# A minibinder against bovine gamma-glutamylaminecyclotransferase

The surface that the binder covered on bovine gamma-glutamylaminecyclotransferase consisted mostly of loops, including the enzyme's C-terminal tail, and mixed charged with nonpolar side chains.

Target sequence: MPGPECKWSTTETGAPCGTDDSSGRLAPVFVYGTLKTGQPNHRVLLDGAHGRAAFRGRAHTLEPYPLVIAGEHNIPRLLNLPGRGHRVFGEVYEVDERMLRFLDEFESCPDMYQRTRLHVALEGVRGPLECFVYTTATYPPEWVHLPYLDDYDSQGKHGLRYNPRENR

Starting binder, 87 residues: DRIREVYRALQRESDDSDALRAANRLLRELERRGERNVVSISYEEIREKNEDGRYSSKNTYYILTVRYSDGSSRTYTVYASELPPDQ

All structures and changes in binding described here were computed, not measured. Each round applied substitutions to the reference, the best design up to that point.

## The binder's loop beside the target's tail

In round 1, K58E appeared to have no effect on predicted binding, and it was not kept. Binder K58 had only grazed target R168, and the glutamate found no steady partner. The position probably lay too far out for its charge to matter.

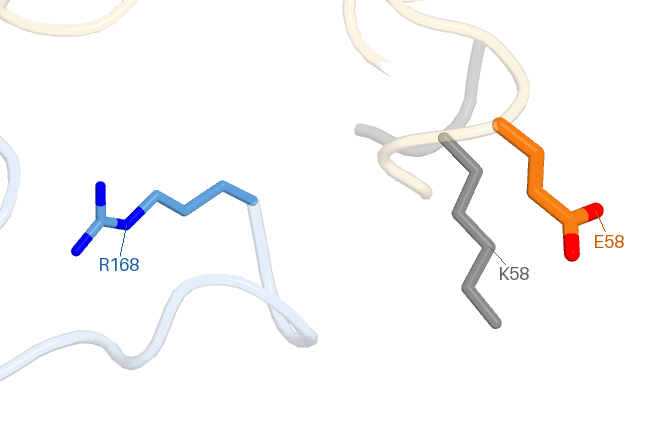
K58E near target R168, with the old side chain gray, the new one orange and the target blue. Only one of the repeated predictions is pictured each time, with dashes for its possible hydrogen bonds; some don't hold up in repeat predictions, and the text doesn't count them.

## The binder's helices and C-terminus

Round 2 introduced R12W+R21Y+L83Y+P84T, and the predicted effect on binding was strongly unfavorable. Binder R12 had rested on target T138, and binder R21 had faced the like charges of target R165 and R168. The other two positions had made little or no contact. The variant could not be placed reliably on the target, so contacts offered no explanation, and the reference stood.

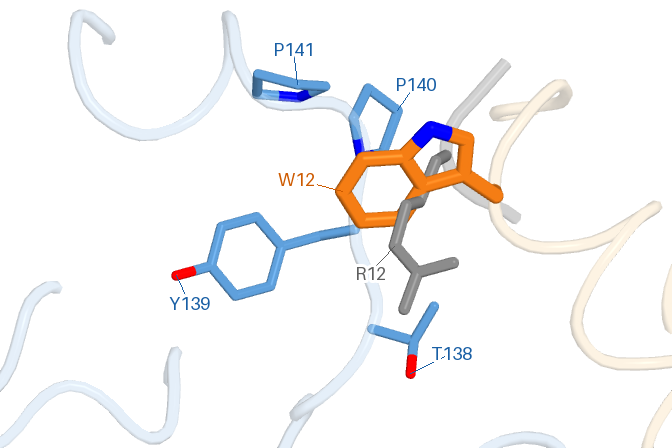
R12W beside target T138, Y139, P140 and P141.

With Y7L+Q87R in round 3, affinity was expected to increase, and the variant became the reference. The leucine largely gave up the tyrosine's packing on target D111, while binder Q11, L20 and N24 gained contacts with target M112. Binder R87 lost the glutamine's hydrogen bond to target T34 but stayed against I75 and F106 and formed a salt bridge with E107, despite the nearby positive charge of R77. Either substitution could have supplied the gain.

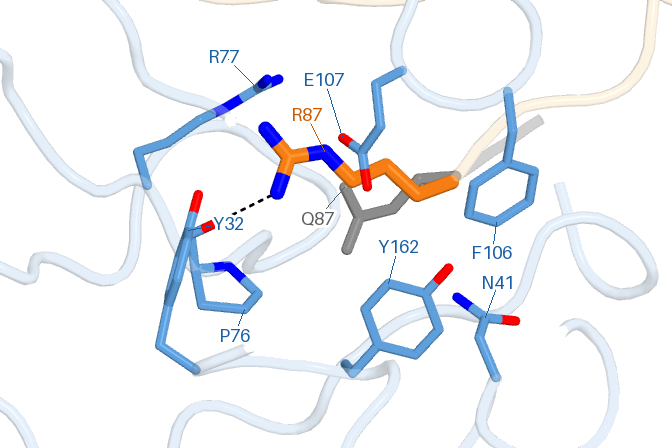
Q87R among target residues including P76, R77, F106 and E107.

Under D16N+R21D+R47W+S57Y in round 4, modelled binding was far worse, and the set was discarded. Binder R21 had lain against target M112, and binder S57 had hydrogen-bonded to the backbone of target R168. Binder D16 and R47 had been near target E72. No dependable arrangement of the new complex emerged, leaving the cause unresolved.

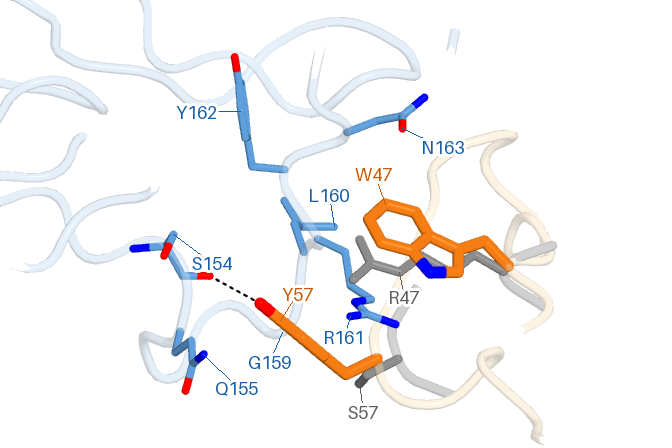
S57Y and R47W, with the old binder laid onto the new pose, near target S154, Q155 and G159 through N163.

In round 5, S17H+R87Q seemed to leave predicted binding unchanged, so the reference remained. Where binder S17 had made only glancing contacts, histidine packed against target I75 and hydrogen-bonded to R77. The restored glutamine exchanged the salt bridge for hydrogen bonds to target T34, E107 and Y113. Binder Q11 and N24 lost their contacts with target M112, so gains and losses may have cancelled.

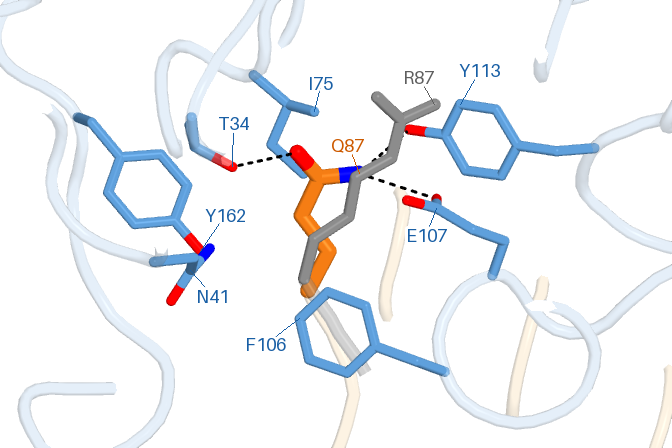
R87Q among target residues including T34, I75, F106, E107 and Y113.

Round 6 combined L7F+Q11M+S17H+R87Q, with a favorable effect on computed binding, and all four were carried forward. Binder F7 packed against target D111 and M112, which leucine had merely brushed. Binder M11 replaced a hydrogen bond to the backbone of target M112 with packing on that residue, and retained T138. Binder H17 also reached target M112, while binder Q87 again bonded to target T34 and E107.

Because S17H+R87Q alone had been neutral, the gain probably required L7F, Q11M or both. Gathering nonpolar side chains around a methionine would be expected to shield it from water.

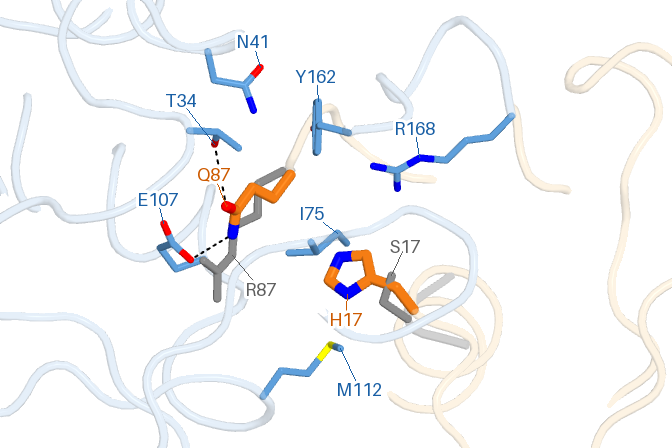
R87Q and S17H with target residues including T34, I75, E107 and M112.

## The target's loops and tail

With R8K+S57A in round 7, affinity was predicted to stay put, and neither substitution was kept. Lysine rested on target T138 as arginine had. Alanine lost the serine's side-chain hydrogen bond to target R168 but preserved the bond between their backbones, suggesting that the hydroxyl was dispensable.

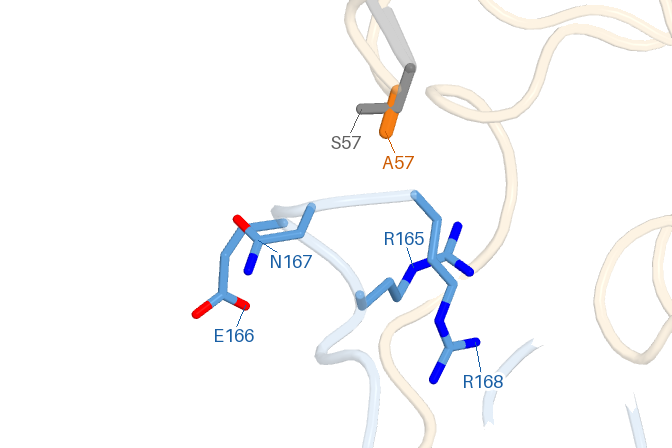
S57A beside target R165, E166, N167 and R168.

Under R8N+D18Q+D86W in round 8, computed binding was worse, and the reference was retained. Binder N8 still touched target T138, and the tryptophan extended beyond target F106 to V44, H50 and F102. However, neutralizing binder D18 removed salt bridges to target R165 and R168, and two backbone hydrogen bonds to R168 also disappeared. A looser hold on the tail may have outweighed the added packing.

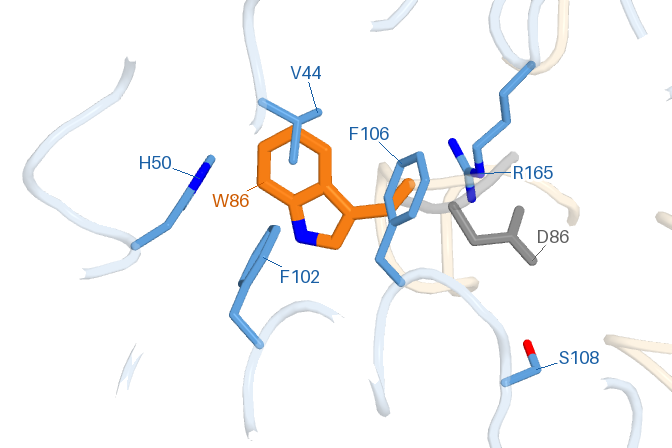
D86W among target residues including V44, H50, F102 and F106.

In round 9, R8S+D15I+D86M appeared to impair predicted binding severely and was dropped. Packing dwindled to marginal contact at all three sites: binder position 8 on target T138, position 15 on target G71 and W143, and position 86 on target F106. The more hydrophobic replacements apparently fitted no better, although no single substitution could be blamed.

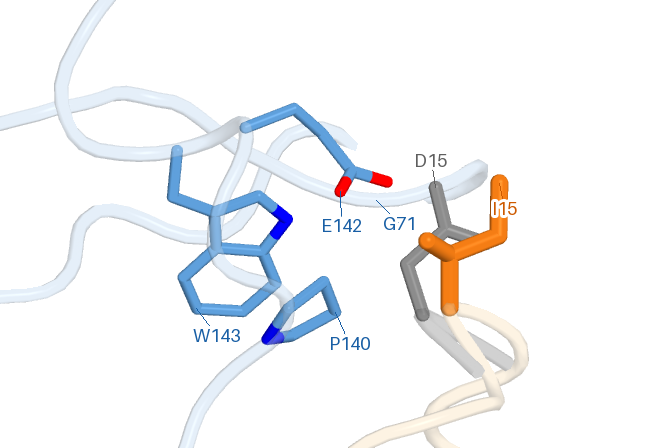
D15I near target G71, P140, E142 and W143.

Round 10 brought D15E+D18E+D86P, whose modelled effect on binding was strongly unfavorable, and the reference held. Binder E15 gained hydrogen bonds to target G71 and W143 but approached the like charge of E142. Binder E18 kept both salt bridges. Next to the proline, binder Q87 lost target T34 and F106. Repulsion or a constrained C-terminal backbone might have contributed, but the two were not separated.

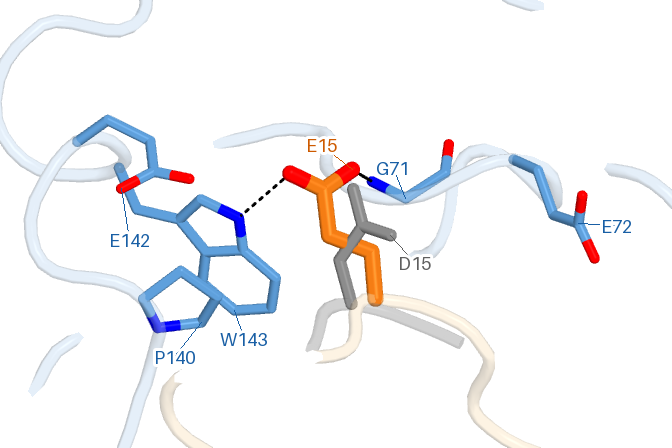
D15E near target G71, E72, P140, E142 and W143.

## Around target E72 and T138

With E45R in round 11, affinity was expected to rise, and the substitution entered the reference. Binder E45, on the first strand, had sat close to the negatively charged target E72, whereas arginine formed a salt bridge with it. Turning repulsion into attraction was the likeliest explanation, although binder S57 also gained a backbone hydrogen bond with target E166.

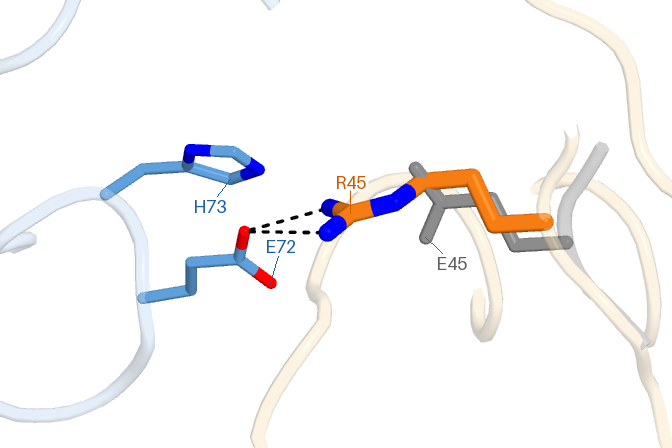
E45R beside target E72 and H73.

Under M11Y in round 12, predicted binding was far worse, so methionine stayed. Tyrosine still packed against target M112 and T138 and even hydrogen-bonded to the T138 backbone. Yet binder R8, D15 and R21 lost contacts with target T138, W143 and M112, respectively. The rigid ring may have displaced the binder where a flexible chain had fitted.

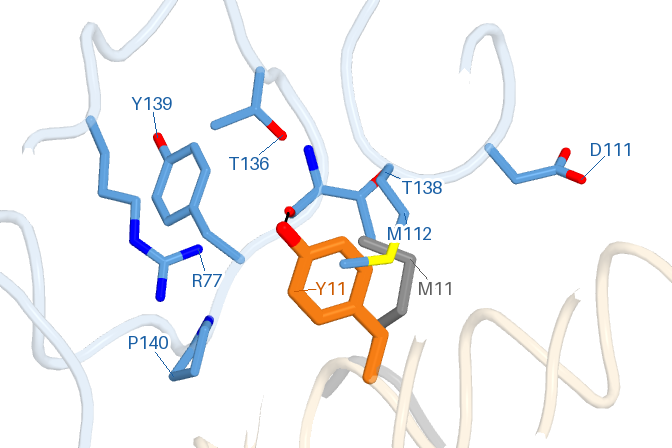
M11Y, with the old binder laid onto the new pose, near target residues including M112, T136 and T138.

In round 13, D16N+E31R+E48R appeared to improve modelled binding slightly, and all three were adopted. Asparagine removed another negative charge near target E72. Binder R31 only skimmed target D111, and binder R48, like both replaced glutamates, had no steady contact. Reduced repulsion was plausible, but the small gain could not be assigned to one substitution.

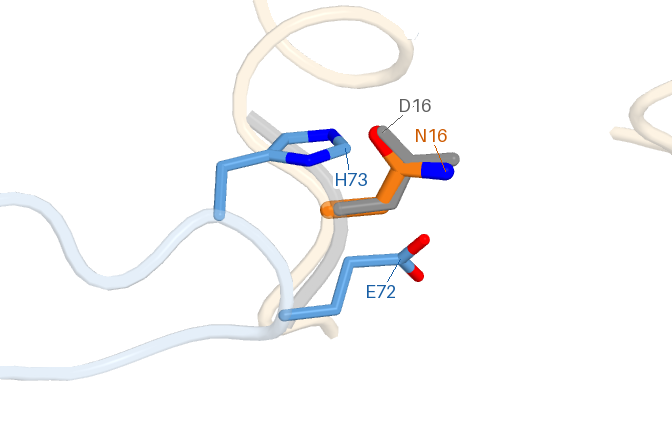
D16N beside target E72 and H73.

## The backbone of the target's tail

Round 14 tested S57Y alone; its predicted effect on binding was unfavorable, and serine was retained. Tyrosine hydrogen-bonded to target R165 and lay against R165, E166 and R168. However, the backbone bond to target E166 vanished, and binder T60 lost its hold on target R168. Since alanine had been tolerated, small size probably mattered in letting the backbones meet.

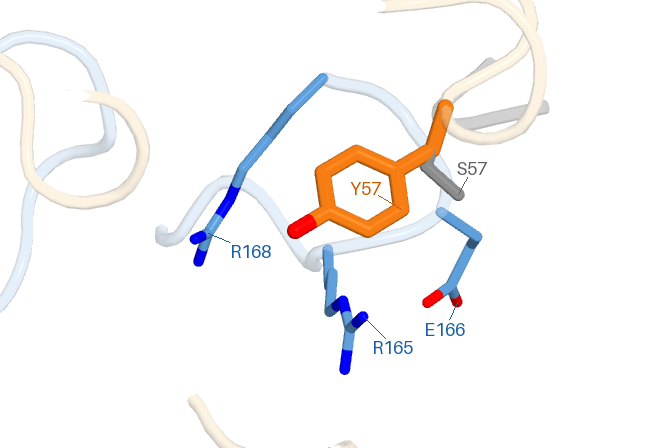
S57Y beside target R165, E166 and R168.

## The whole interface

The best design came from round 13 and was predicted to bind far better than the start. It carried Y7F+Q11M+D16N+S17H+E31R+E45R+E48R.

Final binder: DRIREVFRALMRESDNHDALRAANRLLRELRRRGERNVVSISYERIRRKNEDGRYSSKNTYYILTVRYSDGSSRTYTVYASELPPDQ

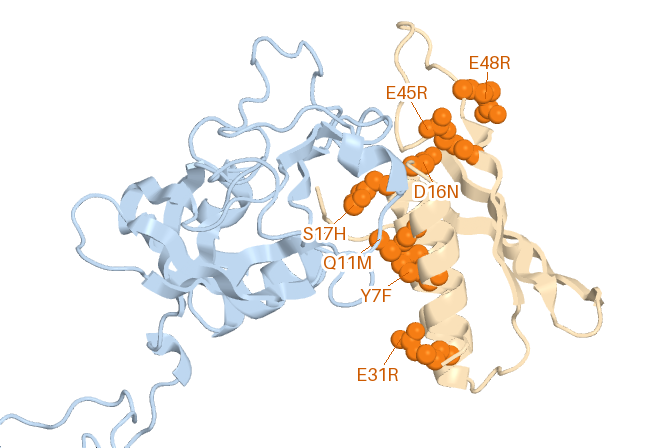
The final complex, with the target pale blue, the binder pale orange and side chains that differ from the start as orange spheres.

The predictions favored packing around target M112, supplied by binder F7, M11, H17, L20 and R21, with flexible methionine rather than tyrosine at position 11. Opposite target E72, they favored a positive side chain at binder position 45 and, less certainly, a neutral one at 16.

Along the target's tail, they favored a small residue at binder position 57 and probably an acidic one at 18. Binder position 87 accommodated glutamine or arginine, both long polar side chains able to reach target E107. Binder D15 and D86 seemed best retained, though they were only replaced alongside other substitutions. Above all, the predictions disfavored bulky rings at binder positions 11 and 57, where new local contacts came at the expense of others.